Interviewer: Which surface of the target, a DUF317 domain-containing protein from Micromonosporaceae, does this antibody Fv cover?

Designer: Mainly one face of a helix near the C-terminus, where a tryptophan lies among small, hydrophobic and acidic residues. The structures and changes in binding discussed here all come from computer predictions, not from laboratory measurements.

Interviewer: The target sequence is MFGFLKKRRLPAGQRPDLAADERVLSWAGTTGDNVVVVTNLGLWLPGAGERLGWHEIHKATWSGRQLTLIAAHELPADDPGDYVVMQDLPPLVLPLPDPDRVPEHIRTRVNKSIGHTSHHPLEAGFGVRVVARRVSGVDGLRWTVRYDEGVDPAAPGVAEQTAALVSWARESIGTPATA

The starting antibody is VH: EVQLQQSGPELVQPGASVKISCKTSGYTFEDYIMHWVKQSHGKSLEWIGGILAKSNYRSYKQSFKDKATLTVDKSSSTAYMELNSLTSEDSAVYYCATIRWSYWGQGTLVTVSA VL: DILLTQSPAILSVSPGERVSFSCRASQSVGDRLHWFQQRINGSPRLLIEYASRRASGIPSRFSGSGSGTDFTLTINSVESEDIADYYCQQRLNEPPTFGSGTKLEIK

Modelled complex:
Amino acid sequence: MFGFLKKRRLPAGQRPDLAADERVLSWAGTTGDNVVVVTNLGLWLPGAGERLGWHEIHKATWSGRQLTLIAAHELPADDPGDYVVMQDLPPLVLPLPDPDRVPEHIRTRVNKSIGHTSHHPLEAGFGVRVVARRVSGVDGLRWTVRYDEGVDPAAPGVAEQTAALVSWARESIGTPATA
Amino acid sequence: EVQLQQSGPELVQPGASVKISCKTSGYTFEDYIMHWVKQSHGKSLEWIGGILAKSNYRSYKQSFKDKATLTVDKSSSTAYMELNSLTSEDSAVYYCATIRWSYWGQGTLVTVSA
Amino acid sequence: DILLTQSPAILSVSPGERVSFSCRASQSVGDRLHWFQQRINGSPRLLIEYASRRASGIPSRFSGSGSGTDFTLTINSVESEDIADYYCQQRLNEPPTFGSGTKLEIK
């Protein structure tokens, strides 16, 4: 009975190189004696040299046995605008036989990083999701978009419609002035 | 001084259309969403839709997509809402609001006679 | 659509009393909850934005609190000019929605 109440310790050889203001919230083992580490600043995946920011995780689901993550990365832009186009990475599936509070912490942190989300049809049957994300250590919101599968972001009509949608979204939700 | 002045009351027949104006002054008209709101007698407020003049982007509550049409005239800093195919259910006070809901027009009473 | 439920429907208080208005959202709206006052024959007036920030020109007797699903507007010493209907509004999800309102009466 008492063994189930004791906190597990993250093995020293598996501790990530944390930033000065970074602290571990929870961790869990996965396959191959690897670990997943949740911090206040993001998620450390097995073998990763860098932390995945909470704003870089589009979706996290927990099956009761497996964690499925869909991260996204920013597409490069020749002409930076008021928003960034995000592209989903392939799903990553991590079995957690003893998950501790990892799935709960991930869900809470990912949800907390979303300041706004909405999905919109575009002309010609396109769809786009507009998402405003909070980025740790950065003031304000980072405005991002994710297009439905099959949409070419570079098509002239797509870019113009997207810009109008993002202008609308930025004005409609606003950002509170500091008190 | 920011001001939103709406057109006067309308008494109309069922099936008619009405166009309500919201003339603005004292701010940069095209930078802010102009929202339109319905308030039926003794009831709460219901968002109809909004228009952002800068991009001419419009969004409507689903139930108003076939009822209301929002337009702007940037040169006169005036927003318009047209309501079509009026029924008694459309009798209400209609408001315009802008600058993130900080400024409201005085309201326009629309009465659809039976 | 996010439903906002306000309670009670009517508050009846004496001048100088402290009064609180409740607003409950059908799902979390974070801090995207705002409060309006509407006096008889008047337009709505923004009182509180982002749950707790007083709008420009609003007296300090008005305050807001809460996050997620449960929010409170408080007037710490009611004055006769505060006779009005009070509405909460969420702007997290489109369409923005308003609560059913609470009427403040002075005894």
């Amino acid at each position: 009975m008492f063994g189930f109440l004791k906190k597990r310790r993250l093995p020293a050889g598996q501790r990530p190189d944390l930033a000065a203001d970074e602290r571990v919230l929870s961790w869990a083992g996965t396959t191959g004696d690897n670990v997943v580490v949740v911090t206040n600043l993001g998620l450390w995946l097995p073998g990763a040299g860098e932390r995945l920011g909470w704003h870089e995780i589009h979706k996290a689901t927990w099956s009761g046995r497996q964690l499925t993550l869909i991260a996204a990365h920013e597409l490069p832009a020749d002409d930076p605008g008021d928003y960034v186009v995000m592209q989903d990475l392939p799903p990553l599936v991590l079995p957690l036989p003893d998950p501790d509070r990892v799935p709960e912490h991930i869900r809470t942190r990912v949800n907390k990083s979303i300041g706004h989300t909405s999905h919109h049809p575009l002309e010609a049957g396109f769809g786009v999701r507009v998402v405003a994300r909070r980025v740790s250590g950065v003031d304000g919101l980072r405005w991002t978009v994710r297009y439905d599968e099959g949409v070419d972001p570079a098509a002239p009509g797509v870019a113009e419609q997207t810009a109008a949608l993002v202008s609308w979204a930025r004005e409609s939700i606003g950002t509170p002035a500091t008190a | 001084e920011v001001q939103l002045q709406q057109s006067g009351p309308e008494l109309v027949q069922p099936g008619a259309s009405v166009k309500i104006s919201c003339k603005t002054s004292g701010y940069t008209f095209e930078d802010y969403i102009m929202h339109w709101v319905k308030q039926s007698h003794g009831k709460s407020l219901e968002w109809i839709g909004g228009i952002l003049a800068k991009s001419n982007y419009r969004s409507y509550k689903q139930s108003f997509k076939d009822k209301a049409t929002l337009t702007v005239d940037k040169s006169s800093s005036t927003a318009y809402m047209e309501l079509n195919s009026l029924t008694s259910e459309d009798s209400a006070v209609y408001y315009c609001a802008t600058i993130r809901w900080s400024y409201w027009g005085q309201g326009t009473l629309v009465t659809v006679s039976a | 659509d996010i439903l906002l439920t306000q309670s009670p429907a009517i508050l009846s208080v004496s001048p100088g009393e402290r009064v609180s208005f409740s607003c409950r959202a059908s799902q979390s709206v974070g801090d995207r909850l705002h409060w309006f006052q509407q006096r008889i024959n008047g337009s709505p007036r923004l009182l509180i934005e982002y749950a707790s920030r007083r709008a420009s020109g609003i007296p300090s007797r008005f305050s807001g609190s809460g996050s997620g699903t449960d929010f409170t507007l408080t007037i710490n010493s009611v004055e006769s000019e505060d006779i009005a209907d009070y509405y909460c509004q969420q702007r997290l999800n489109e369409p923005p929605t308003f609560g059913s309102g609470t009427k403040l009466e002075i005894k």

Numbering runs sequentially along each chain. H: and L: mark the heavy and light chains, and target residues have no prefix. How does the antibody sit?

Designer: H:I33, H:L52, H:Y57 and H:S59 gather around W168, and L:E94 hydrogen-bonds to it. H:S55 rests against A164, and H:R100 forms a salt bridge with E171.

Interviewer: What happens with L:L92D, in CDR-L3?

Designer: It ranks higher and becomes the best design so far. The leucine only grazes G115 and H116, and the aspartate only grazes H116 and I173. However, L:R32 gains a hydrogen bond to the G115 backbone, so the new negative charge may help by positioning that arginine.

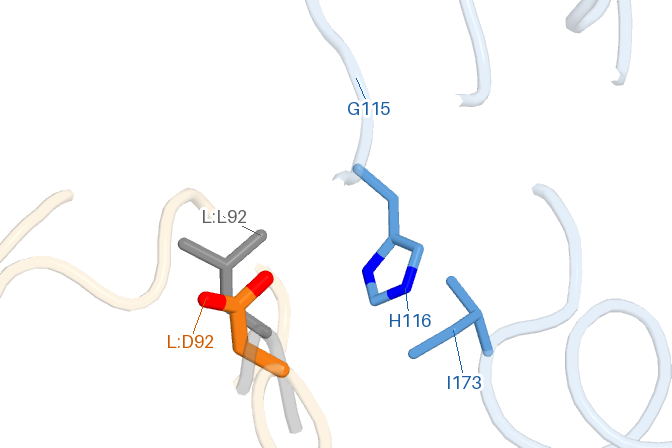
L:L92D near G115, H116 and I173, with the old side chain in gray, the new one in orange and target residues in blue. Dashes in these pictures mark polar contacts in a single prediction; the text counts only contacts that most of the models share.

Interviewer: With that aspartate in place, how does H:Y57L in CDR-H2 fare?

Designer: Predicted affinity decreases, so the tyrosine stays. Leucine touches the same residues, A164, L165 and W168, while H:R100 loses its packing against E171. A branched side chain may fit this patch less well than tyrosine, though the contacts give no clear reason.

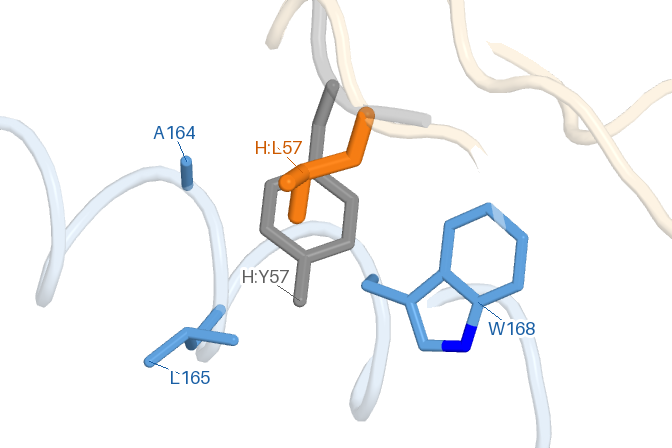
H:Y57L beside A164, L165 and W168.

Interviewer: And L:Y50H, in CDR-L2?

Designer: That is predicted to be neutral and is not kept. Histidine preserves the tyrosine's hydrogen bond to the I173 backbone, but the smaller ring gives up contact with T175 and P176, in the loop after the helix. H:Y32 meanwhile settles against E171, perhaps compensating.

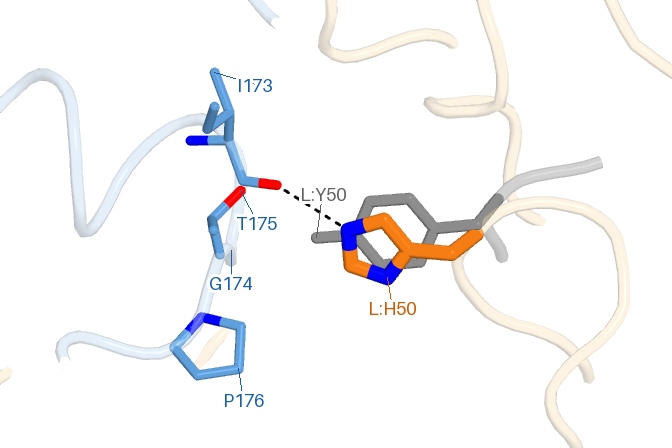
L:Y50H alongside I173, G174, T175 and P176.

Interviewer: What about H:D31G, in CDR-H1?

Designer: The ranking hardly moves, and the aspartate remains. Either residue makes only glancing contact with E171, and H:R100 picks up G174. Removing an acid near a glutamate might relieve repulsion, but this one seems too peripheral to matter.

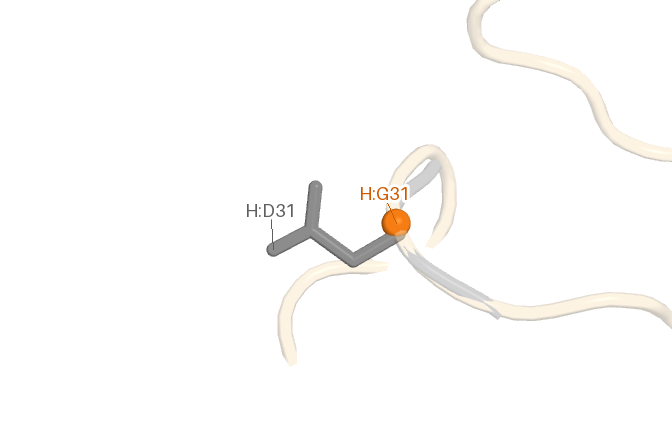
H:D31G, with no target residue close enough to be drawn.

Interviewer: Back in CDR-L2, what does L:Y50M do?

Designer: It is predicted to be tolerated, without a gain, so it is set aside. Methionine touches T175 but loses P176 and the hydrogen bond to I173. Elsewhere, H:Y57 loses A164 and L:R53 loses P176, while H:Y32 gains E171 and H:R100 reaches G174 and hydrogen-bonds to the T175 backbone. Together with the histidine, this suggests that contacts around the loop can be traded at little cost.

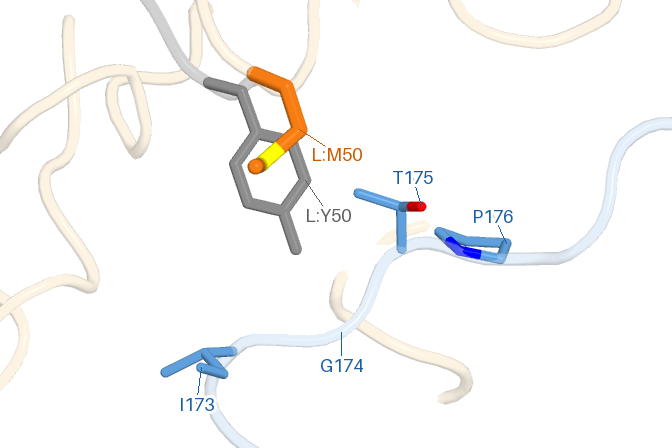
L:Y50M alongside I173, G174, T175 and P176.

Interviewer: How does H:S55Y, in CDR-H2, compare?

Designer: This variant is a better predicted binder and takes over as the best design so far. Serine reaches only A164, whereas tyrosine spreads across A163, A164 and S167. Such small residues leave a shallow surface that a flat ring can plausibly cover. H:R100 and L:Y50 also gain G174, although packing is lost between H:I33 and S172, H:R100 and E171, and L:R53 and P176.

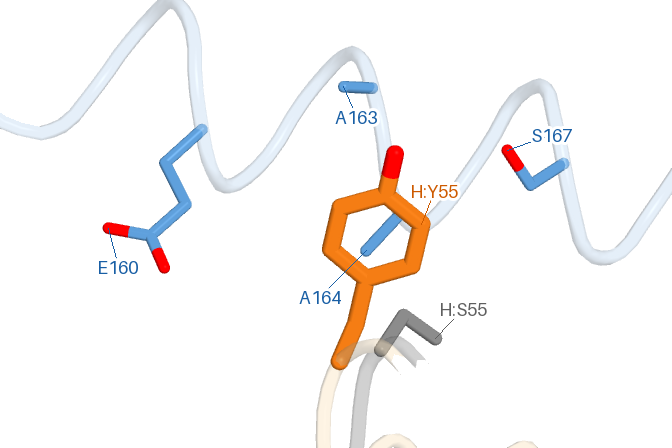
H:S55Y with E160, A163, A164 and S167.

Interviewer: On that background, what comes of H:Y57F?

Designer: It is predicted to be severely damaging and is dropped. Tyrosine lies against A164, L165 and W168, but with phenylalanine the antibody cannot be placed reliably. Both this and the leucine lack the hydroxyl, which hints that it matters. Still, no hydrogen bond from it is evident, and the contacts do not explain why phenylalanine costs so much.

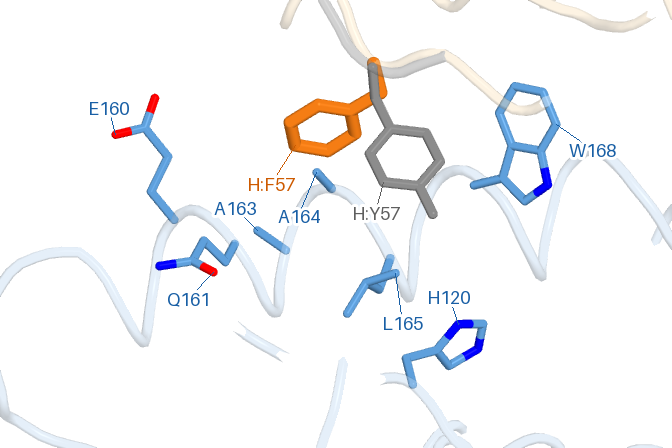
H:Y57F laid onto the earlier design's pose, near target residues including A164, L165 and W168.

Interviewer: What if the newly introduced tyrosine becomes glycine, in H:Y55G?

Designer: That ranks lower, so H:Y55 is retained. Its coverage of A163, A164 and S167 shrinks to a faint touch on A164. H:I33 regains S172 and H:R100 nestles against E171 again, but these do not make up the difference. Serine and glycine both trail tyrosine, supporting the idea that covering this patch helps.

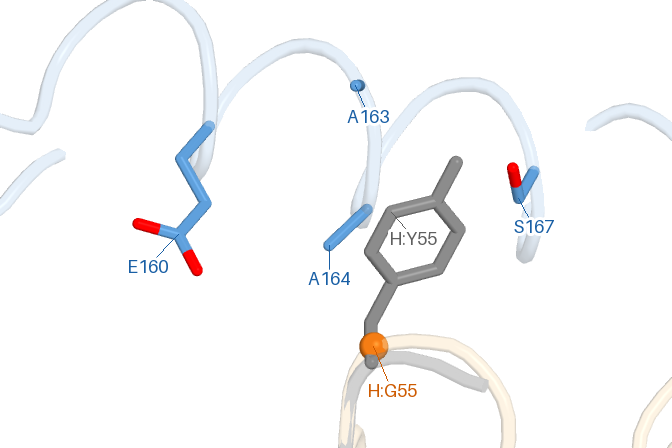
H:Y55G with E160, A163, A164 and S167.

Interviewer: How about H:I51Y, also in CDR-H2?

Designer: The predicted effect is neutral, and isoleucine stays. Both residues merely brush W168. The side chain probably points away from the target, so a larger ring adds nothing to the interface.

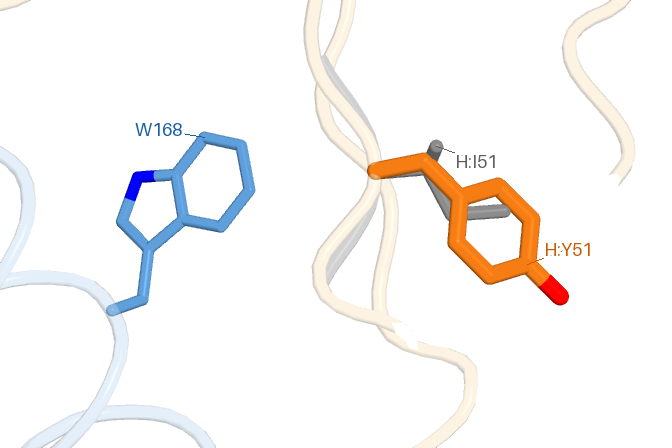
H:I51Y near W168.

Interviewer: What does L:E94D do in CDR-L3?

Designer: Predicted affinity is essentially unchanged, and the mutation is not adopted. Glutamate hydrogen-bonds to W168, while aspartate, one carbon shorter, scarcely reaches it. H:R100 recovers its packing against E171. Either that offsets the loss or the hydrogen bond contributes little.

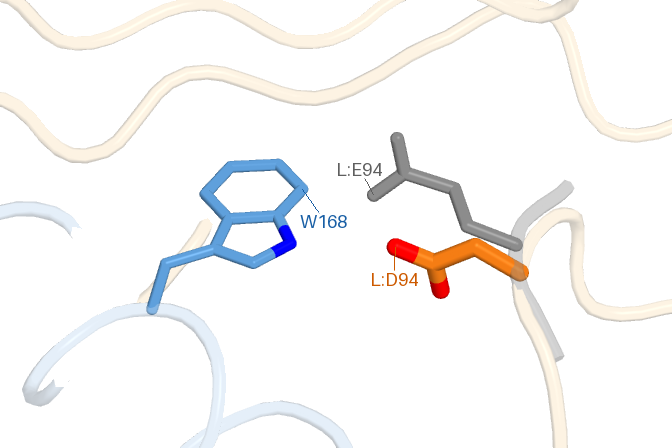
L:E94D near W168.

Interviewer: And H:R100G, in CDR-H3?

Designer: It ranks about the same, so the arginine is left in place. The salt bridge with E171 and the contact with G174 disappear, and the glycine backbone hydrogen-bonds to E171 instead. Exposed salt bridges often give little net benefit because water competes for both charges, which may be the case here.

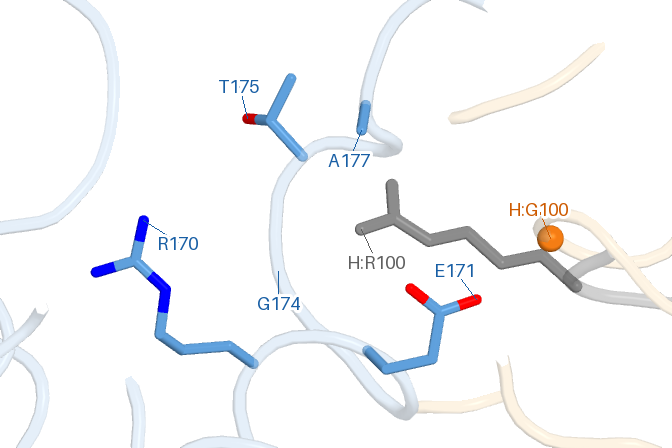
H:R100G with R170, E171, G174, T175 and A177.

Interviewer: Turning to CDR-L1, what is the result of L:G30Q?

Designer: Predicted affinity increases, making this the best design so far. Glycine has no consistent contact with the target, but glutamine hydrogen-bonds to the G115 backbone and to R134, both in strands. Its amide can donate and accept hydrogen bonds, and it probably helps by securing the light chain to this polar patch away from the helix.

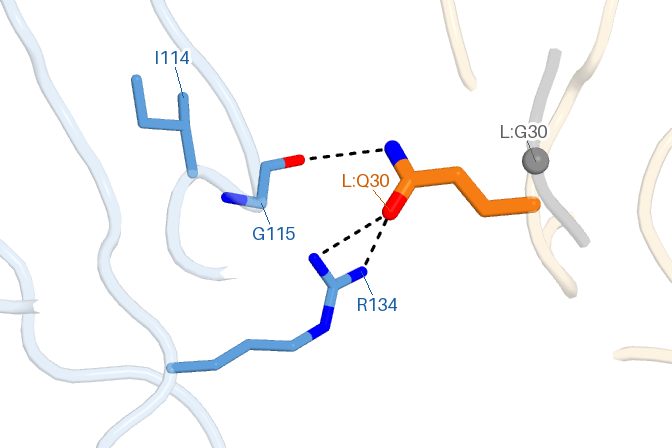
L:G30Q with I114, G115 and R134.

Interviewer: With the glutamine carried forward, how does H:Y57F behave?

Designer: It again ranks far lower and is discarded. The tyrosine's contacts with A164, L165 and W168 give way to a complex with no dependable arrangement. The added light-chain hydrogen bonds evidently cannot rescue the substitution.

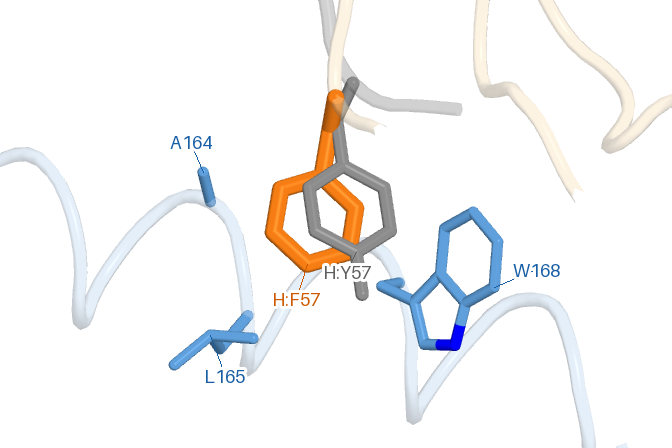
H:Y57F beside A164, L165 and W168.

Interviewer: What about H:I51V, in CDR-H2?

Designer: Valine is predicted to be tolerated but brings no advantage, so it is not retained. Like isoleucine, it is only marginally in contact with W168. With both a larger and a smaller residue making no difference, this position seems to have little role in recognition.

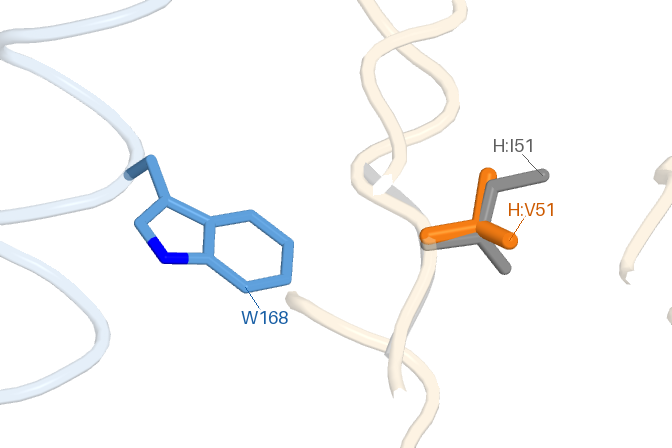
H:I51V near W168.

Interviewer: How does H:Y32H fare in CDR-H1?

Designer: It comes out level with the best design so far, which stands. Tyrosine only skims E171, whereas histidine sits against it and forms a hydrogen bond. H:R100 loses G174, however. An added hydrogen bond need not improve a design, perhaps because it displaces water or comes at the expense of another contact.

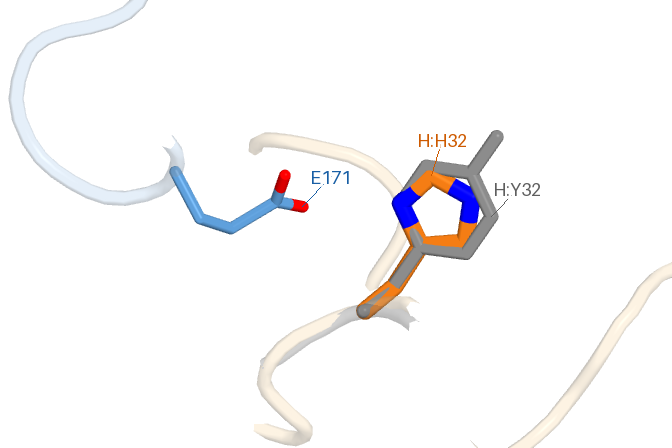
H:Y32H beside E171.

Interviewer: And H:G50L, at the start of CDR-H2?

Designer: That is predicted to be strongly deleterious, and glycine is kept. The glycine just brushes W168, and with leucine no credible binding arrangement emerges. The likely reason is crowding: having no side chain here may leave the room that the tryptophan needs.

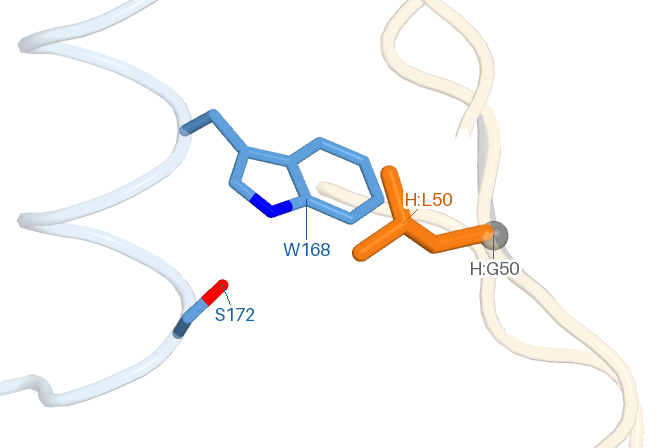
H:G50L laid onto the earlier design's pose, near W168 and S172.

Interviewer: Which design is best overall?

Designer: The one carrying H:S55Y/L:G30Q/L:L92D. It ranks far higher than the starting antibody, although its predicted interface is only moderately confident and real binding is unknown.

Its sequences are VH: EVQLQQSGPELVQPGASVKISCKTSGYTFEDYIMHWVKQSHGKSLEWIGGILAKYNYRSYKQSFKDKATLTVDKSSSTAYMELNSLTSEDSAVYYCATIRWSYWGQGTLVTVSA VL: DILLTQSPAILSVSPGERVSFSCRASQSVQDRLHWFQQRINGSPRLLIEYASRRASGIPSRFSGSGSGTDFTLTINSVESEDIADYYCQQRDNEPPTFGSGTKLEIK

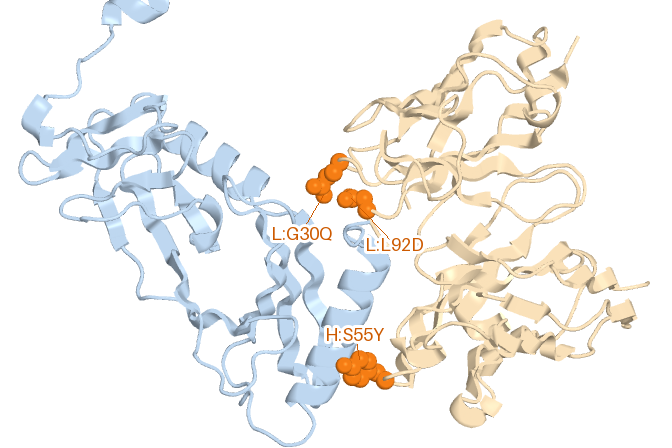
The whole final complex, with the target in pale blue, the binder in pale orange and side chains that differ from the start as orange spheres.

Interviewer: What does this target want from a binder?

Designer: The predictions favor a close fit around W168, formed by H:I33, H:W47, H:L52, H:Y57 and H:S59, with glycine at H:50 apparently leaving space. H:57 does best as tyrosine, lying against A164 and L165 as well. At H:55, they favor a broad side chain such as tyrosine over A163, A164 and S167.

On the light chain, they favor polar groups that reach G115 and R134. L:Q30 hydrogen-bonds to both, and L:R32 bonds to the G115 backbone once L:92 is aspartate, despite lying near the like charge of R134.

The contacts with E171 and the loop after the helix look more flexible, as does the hydrogen bond from L:E94, since individual substitutions there leave predicted affinity about the same. The changes to avoid are bulk at H:50, a very small residue at H:55, and replacing H:Y57, even with something as similar as phenylalanine.